Side-chain swaps in a nanobody against a DUF192 protein

The target was a DUF192 domain-containing protein from a Microthrixaceae bacterium, possibly one domain of it: MAWLTRGGEVLASAEVALSRSERRKGLIGRTSLDGVFILEAKSVHTFGVRFPIDVAFCDSTGVVVRIVSMPRNRVCLPVWSAKTAIEAPQGAFHEWSLSEGDQLEIR

The starting nanobody was: QVQLAESGGGLVQPGGSLRLSCSASGGTDSIDAMGWYRQAPGKQRELVASIIMDRSGKTNYADSVKGRFTISRDNVEKRVYLEMNNLKPEDTAVYYCNARVLLRSYWGQGTQVTVSS

This is the structural model for those sequences.
């Protein structure tokens, strides 16, 4: 079990997609998500995802460089500076006051 | 699991130089960035220098060390180095190697650098 943190403060539990099949499947088929889902990506899509999500993109140092709201059945424009995408249920990032420039870490 | 081992710390006079080395093992192909942090007694751990492990090799430095310290890497040997020149007493700290795999950080045990007359 992994935990998403900001400055040592735990924000959520985290699932990390480690394999190619986990990255491809993503959140497809799920009706909800507890915590966040994390994958190596510069873009995400919501085809087959049954609820809206918000996505935070981080660069190689863990800094948030873009946050997007994703309705179902969409693909976002690639974020070329990103290394990691963090997917969360819609509204979670607002609840945590997450913004561009925040430094994130998994522990 | 990425494991990091630092070396190269020691005692040096003001104006002197040291070279820190950090070797990484265990899953090193996935490392996105490496760097050096330091922690002086009574202070928070702070970034000293970082280097992105992609083709760009982009570096970043704390203002307090710009022009004096240089970070570099050896992708074949999976090592990162910190060349420290013109050392000052305020550089005295434990220096920690850091590696990032996606959002996960791995840390070495630290190496002491002491700058004193």
């Amino acid at each position: 079990m992994a935990w998403l943190t900001r400055g040592g403060e735990v924000l959520a539990s985290a699932e990390v997609a480690l394999s190619r099949s986990e990255r491809r499947k993503g959140l497809i088929g799920r009706t909800s998500l507890d915590g966040v889902f994390i994958l190596e990506a510069k873009s995400v899509h919501t085809f087959g995802v049954r609820f809206p999500i918000d996505v935070a993109f981080c660069d190689s140092t863990g800094v948030v460089v873009r946050i997007v709201s994703m309705p179902r059945n969409r693909v976002c424009l690639p974020v070329w500076s990103a290394k990691t995408a963090i997917e969360a249920p819609q509204g979670a990032f607002h609840e945590w006051s997450l913004s561009e420039g925040d430094q994130l870490e998994i522990r | 699991q990425v494991q990091l081992a630092e070396s190269g710390g020691g005692l040096v006079q003001p104006g002197g130089s040291l070279r820190l080395s950090c070797s990484a093992s265990g899953g090193t192909d996935s490392i996105d960035a490496m760097g050096w942090y330091r922690q002086a007694p009574g202070k928070q751990r702070e970034l000293v220098a970082s280097i992105i492990m992609d083709r760009s090799g982009k570096t970043n430095y704390a203002d307090s060390v710009k022009g004096r310290f240089t970070i570099s890497r050896d992708n074949v040997e999976k090592r990162v180095y910190l060349e420290m020149n013109n050392l000052k007493p305020e550089d005295t700290a434990v220096y920690y190697c850091n590696a990032r795999v996606l959002l996960r950080s791995y840390w070495g045990q630290g190496t002491q650098v002491t700058v004193s007359s």

On the target's strands, the site included hydrophobic Val16, Ile38, Leu39 and Ile106, along with Glu40, Asp59, Lys83, Thr84 and Glu105. Loops supplied Leu18, Ser60, Thr61, Gln103 and Leu104. Numbering is sequential along each chain, with no antibody scheme.

Every structure and binding effect described here was computed, not measured. Swaps were made in the nanobody, and each design was compared with the parent sequence, the best up to that point.

Ile52Ser, in CDR2, was predicted to improve binding. The starting nanobody had no reliable placement on the target, whereas this one docked with Ser52 hydrogen-bonded to the target's Ser60. A small hydroxyl side chain probably suited that polar loop better than a branched hydrocarbon. This became the parent sequence.

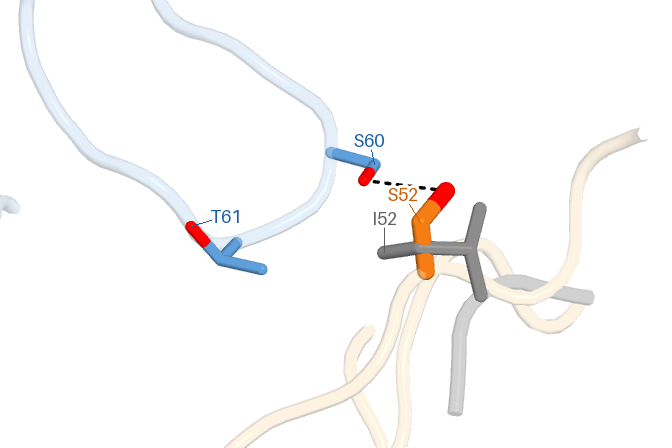
Ile52Ser near target Ser60 and Thr61, with the old side chain gray, the new one orange and target residues blue. Throughout, dashed lines are the polar contacts of just the one model drawn; the text follows the consensus of the predictions, so the two can differ.

Ser52Thr/Arg55Gly underperformed in silico, and its placement was uncertain. Ser52 had bonded to target Ser60, while Arg55 had no lasting contact. Threonine's extra methyl may have crowded the loop, or glycine may have loosened CDR2.

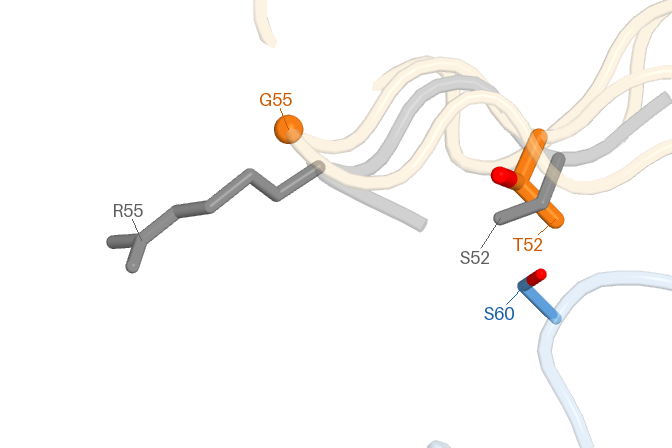
Ser52Thr/Arg55Gly with target Ser60.

Asp32Gly/Arg104Asn was a much poorer predicted binder, with no dependable docking. In CDR1, Asp32 had touched target Ser60 and formed a salt bridge with Lys83; in CDR3, Arg104 had rested against target Ile106. Losing either the charge pair or the long side chain could have been responsible.

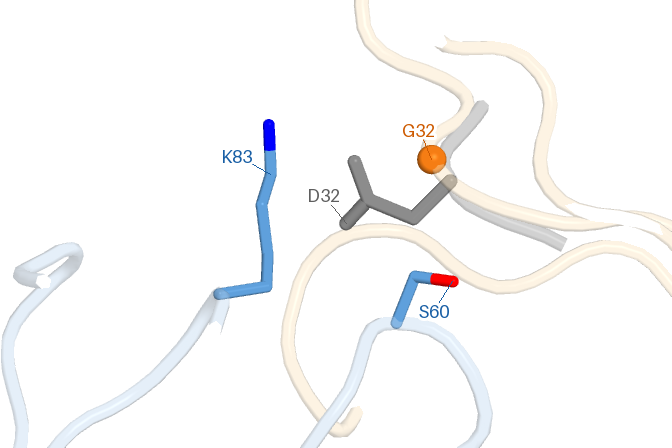
Asp32Gly with target Ser60 and Lys83.

Leu103Asp/Arg104Leu was predicted to be strongly deleterious, and the model could not place it reliably. Leu103 had nestled among target residues including Ile38, Ile86 and Ile106, with a backbone hydrogen bond to the last, which Arg104 also touched. Burying a carboxylate there would likely be costly, although the second swap may have contributed.

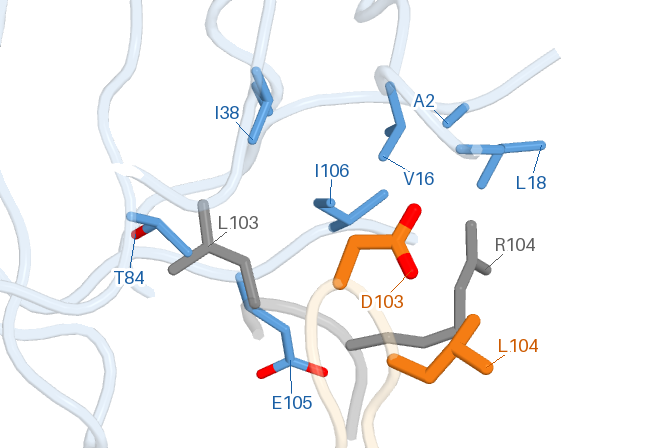
Leu103Asp/Arg104Leu laid onto the earlier design's pose, with target residues including Ile38, Thr84 and Ile106.

Leu102Gly/Ser105Asp fell far below the parent sequence in silico, again without a settled position. Leu102 had lain against target Glu40 and Lys83, and Ser105 against target Glu105. Glycine removed a contact surface and aspartate risked repelling that glutamate, so either was a plausible cause.

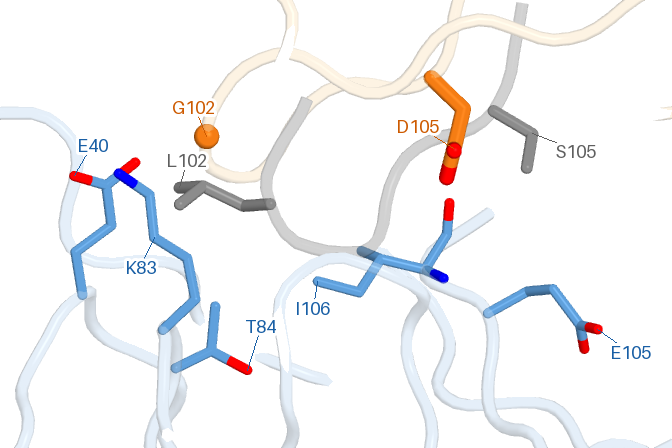
Leu102Gly/Ser105Asp with target Glu40, Lys83 and Glu105.

Ser50Asn/Val101Ile was predicted to improve binding greatly. Ser50 had only grazed target Thr61, but the longer Asn50 sat against it. Position 101 had no lasting contact before or after. Elsewhere, Leu47 met target Gln103, Asp54 hydrogen-bonded to target Ser60 and Lys58 paired with target Asp59, while contacts from Ala33, Arg100 and Leu103 to target Ser60, Thr61 and Thr84, respectively, disappeared. CDR2 seemed better seated, though neither swap could be credited alone. Both entered the parent sequence.

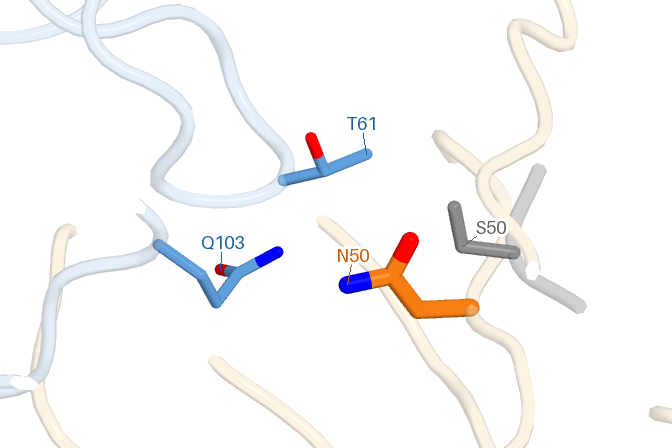
Ser50Asn with target Thr61 and Gln103.

Asp32Lys/Ile51Ser was predicted to impair binding severely. Lys32 traded the salt bridge with target Lys83 for one with Glu40, and position 51 still only brushed Thr61. Ser52 and Asp54 both lost their hydrogen bonds to target Ser60. The new charge pair may have displaced CDR2, or the loop may have needed isoleucine for internal support.

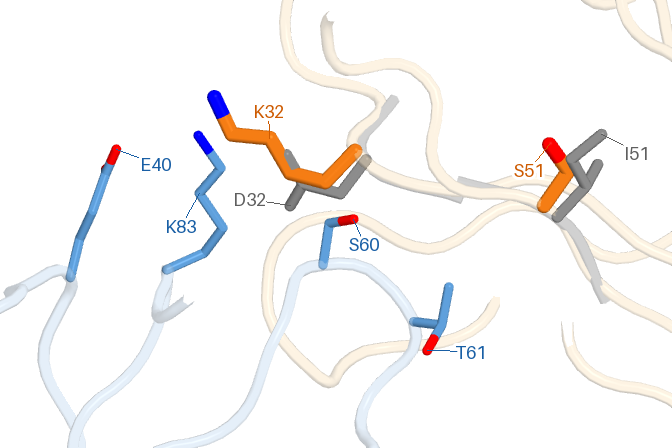
Asp32Lys/Ile51Ser with target Glu40, Ser60, Thr61 and Lys83.

Asp32Glu underperformed by a wide margin in silico. Glutamate still touched target Ser60 and Lys83, but it lost the salt bridge and came near the like-charged Glu40. Negative charge alone was not enough, suggesting that aspartate's shorter reach mattered for pairing with the lysine.

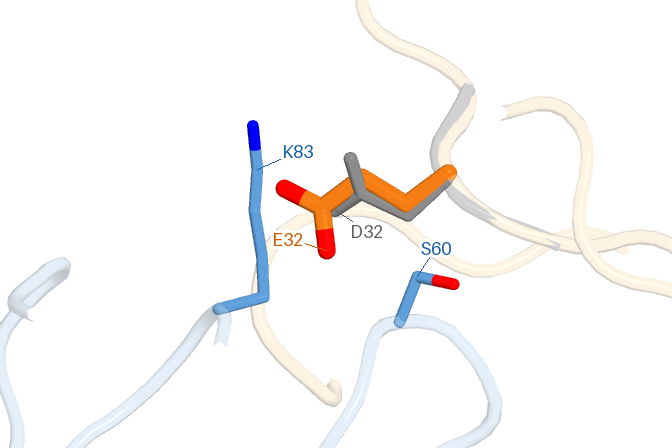
Asp32Glu with target Ser60 and Lys83.

Asn50Ser/Ser52Thr was a far poorer predicted binder and could not be docked with confidence. The swaps altered both the contact with target Thr61 and the hydrogen-bond partner of target Ser60. Thr52 had again accompanied an uncertain placement, though never as a lone swap.

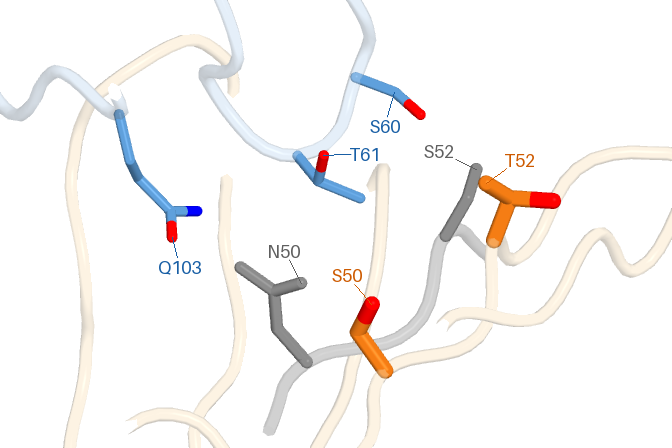
Asn50Ser/Ser52Thr with target Ser60, Thr61 and Gln103.

Ile51Leu/Leu103Gln was predicted to be highly deleterious. Position 51 kept its faint contact with target Thr61. The nanobody's new Gln103 still touched target Ile38 and Ile106, but lost Ile86, Glu105 and the backbone hydrogen bond. Arg45 replaced Arg100 as the salt-bridge partner of target Glu105. A polar amide was probably a poor match for this greasy patch, though its effect was not isolated.

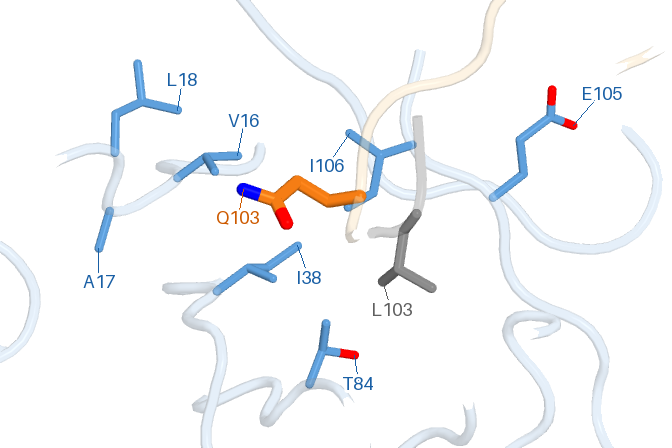
Leu103Gln with target residues including Ile38, Glu105 and Ile106.

Asn50Ser/Leu102Phe strongly underperformed in silico. Leu102 had touched target Glu40, Lys83 and Thr84; the phenyl ring left Lys83 and extended to Val16, Ile38, Leu39 and Ile106. Meanwhile Ser50 drew back from target Thr61, and Leu47, Asp54 and Asn60 lost their links to target Gln103, Ser60 and Thr61, respectively. Those losses may have outweighed the wider hydrophobic contact.

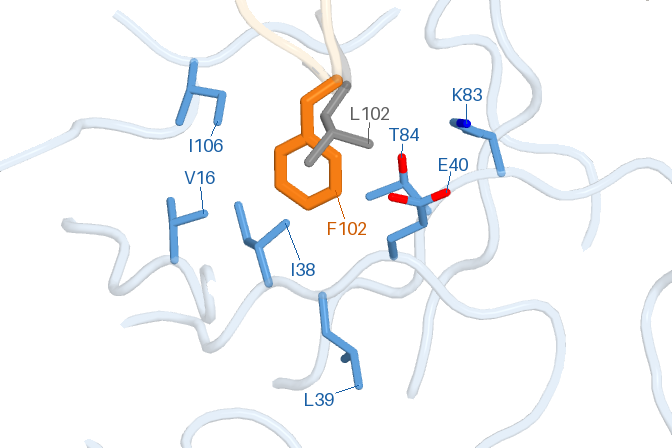
Leu102Phe with target Val16, Ile38, Leu39, Glu40 and Ile106.

Ser52Asn was predicted to impair binding sharply. Serine's hydrogen bond to target Ser60 gave way to glancing contacts with Ser60 and Thr61, and the nanobody's Asp54 and Asn60 lost their hydrogen bonds too. This position apparently needed small size as well as polarity.

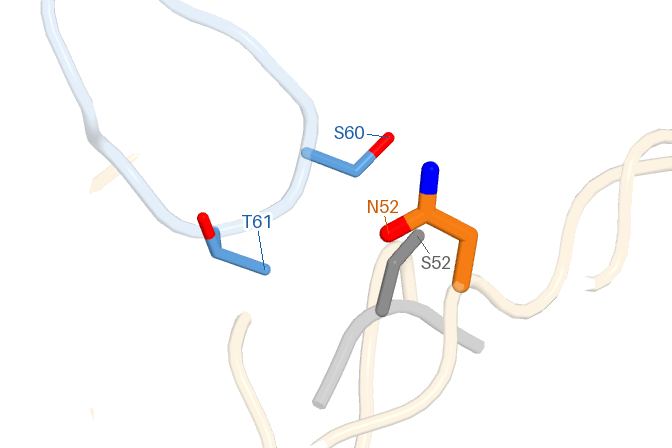
Ser52Asn with target Ser60 and Thr61.

Asp32Leu/Ser105Tyr was a much poorer predicted binder, with no trustworthy placement. Leucine could not replace the salt bridge to target Lys83, and bulky tyrosine may not have fitted where Ser105 had hydrogen-bonded to target Glu105.

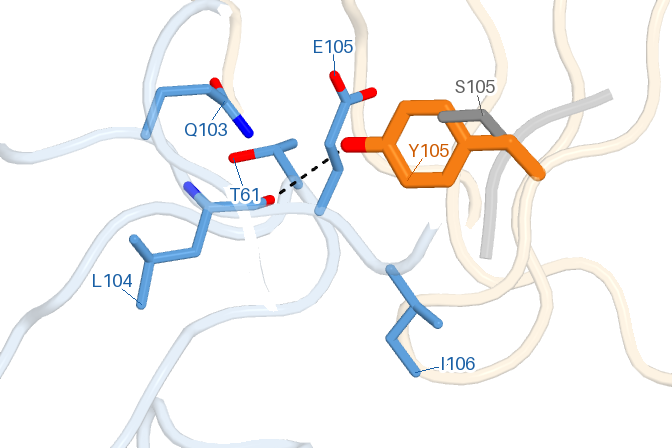
Ser105Tyr with target Leu104, Glu105 and Ile106.

Ile51Val/Ser52Ile was predicted to be very deleterious. Val51 lost the faint contact with target Thr61, and Ile52 leaned on target Ser60 with no hydroxyl to bond to it. Ala33 and Asn50 also came away from Thr61, consistent with a larger residue at 52 unseating the loop, although valine may have shared the blame.

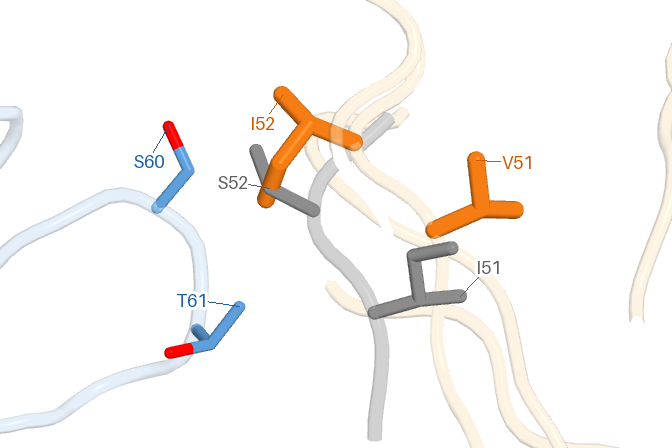
Ile51Val/Ser52Ile with target Ser60 and Thr61.

Leu102Phe/Leu103Pro outperformed the parent sequence in silico. Phe102 again spread across target Val16, Ile38, Leu39, Glu40, Thr84 and Ile106. Proline, which has no backbone NH, gave up leucine's contacts and its hydrogen bond to Ile106, settling against target Val16 and Leu18. Tyr37 gained a hydrogen bond to target Glu105 as Arg100 lost its salt bridge there. The ring seemed to take over part of leucine's hydrophobic patch, this time with Asn50 in place. Both swaps joined the parent sequence.

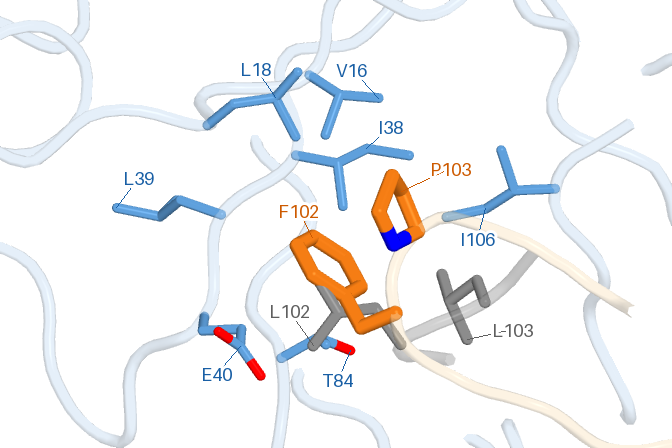
Leu102Phe/Leu103Pro with target Val16, Leu18, Ile38, Leu39 and Ile106.

Phe102Leu was predicted to impair binding heavily. Of the ring's target contacts, leucine kept only Thr84. This lone reversal showed that the prediction depended on phenylalanine when Pro103 was present, probably because leucine could not span the hydrophobic strands.

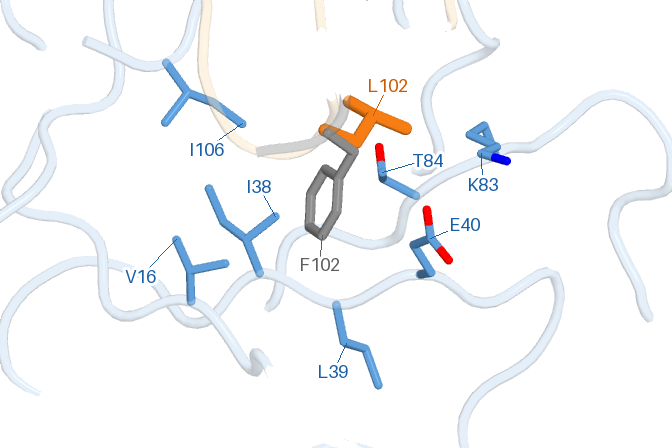
Phe102Leu with target Val16, Ile38, Leu39, Thr84 and Ile106.

Asp54Gly/Arg100Gly underperformed badly in silico. Asp54 had hydrogen-bonded to target Ser60, while Arg100 had touched target Thr61 and bonded to the backbone of Leu104. Neither glycine held a contact, and a new bond from Asn50 to the Thr61 backbone apparently did not compensate. Added loop flexibility may also have hurt.

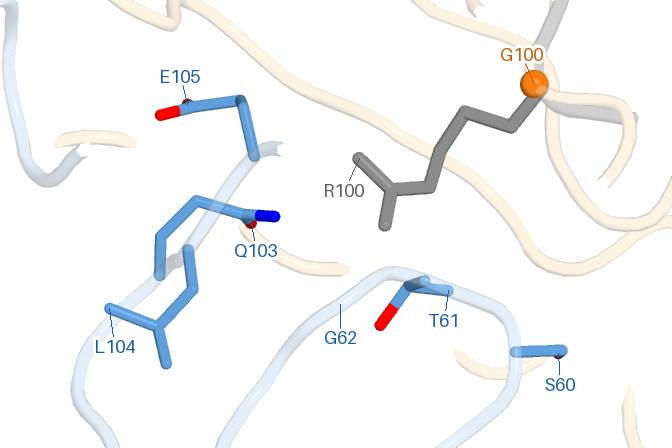
Arg100Gly with target Thr61, Gln103 and Leu104.

The best design overall carried Ser50Asn/Ile52Ser/Val101Ile/Leu102Phe/Leu103Pro. It was a far better predicted binder than the start, with a confidently modelled interface: QVQLAESGGGLVQPGGSLRLSCSASGGTDSIDAMGWYRQAPGKQRELVANISMDRSGKTNYADSVKGRFTISRDNVEKRVYLEMNNLKPEDTAVYYCNARIFPRSYWGQGTQVTVSS

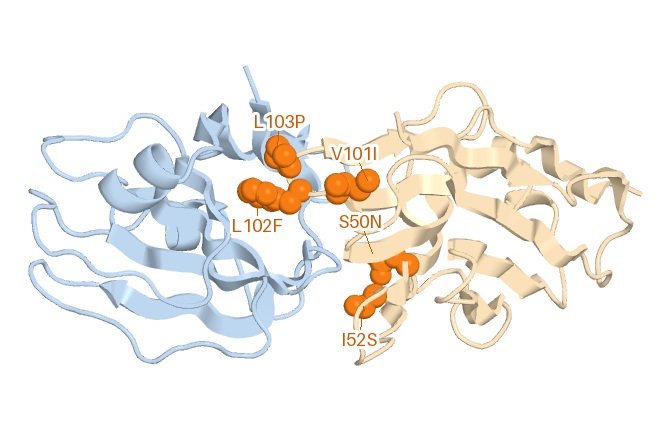
The final complex, with the target pale blue, the nanobody pale orange and side chains that differ from the start as orange spheres.

The predictions favored a hydrophobic anchor beside a closely fitted polar network. The anchor was an aromatic ring at nanobody position 102 over target Val16, Ile38, Leu39 and Ile106, with Pro103 against Val16 and Leu18. Around the target's Ser60 and Thr61, they favored a small hydroxyl at 52, asparagine at 50 (also bonded to target Gln103) and retention of Asp54, Asn60 and Arg100. Short, acidic Asp32 paired with target Lys83, despite lying near Glu40. Lys58 met target Asp59, and framework Tyr37 and Leu47 met target Glu105 and Gln103.

The clearest things to avoid, from lone swaps, were a larger side chain at 52, a longer acid at 32 and leucine at 102 beside Pro103. Paired swaps argued more tentatively against polar or charged residues at 103, serine at 50, acidic or bulky residues at 105, and glycine in place of side chains that reached the target.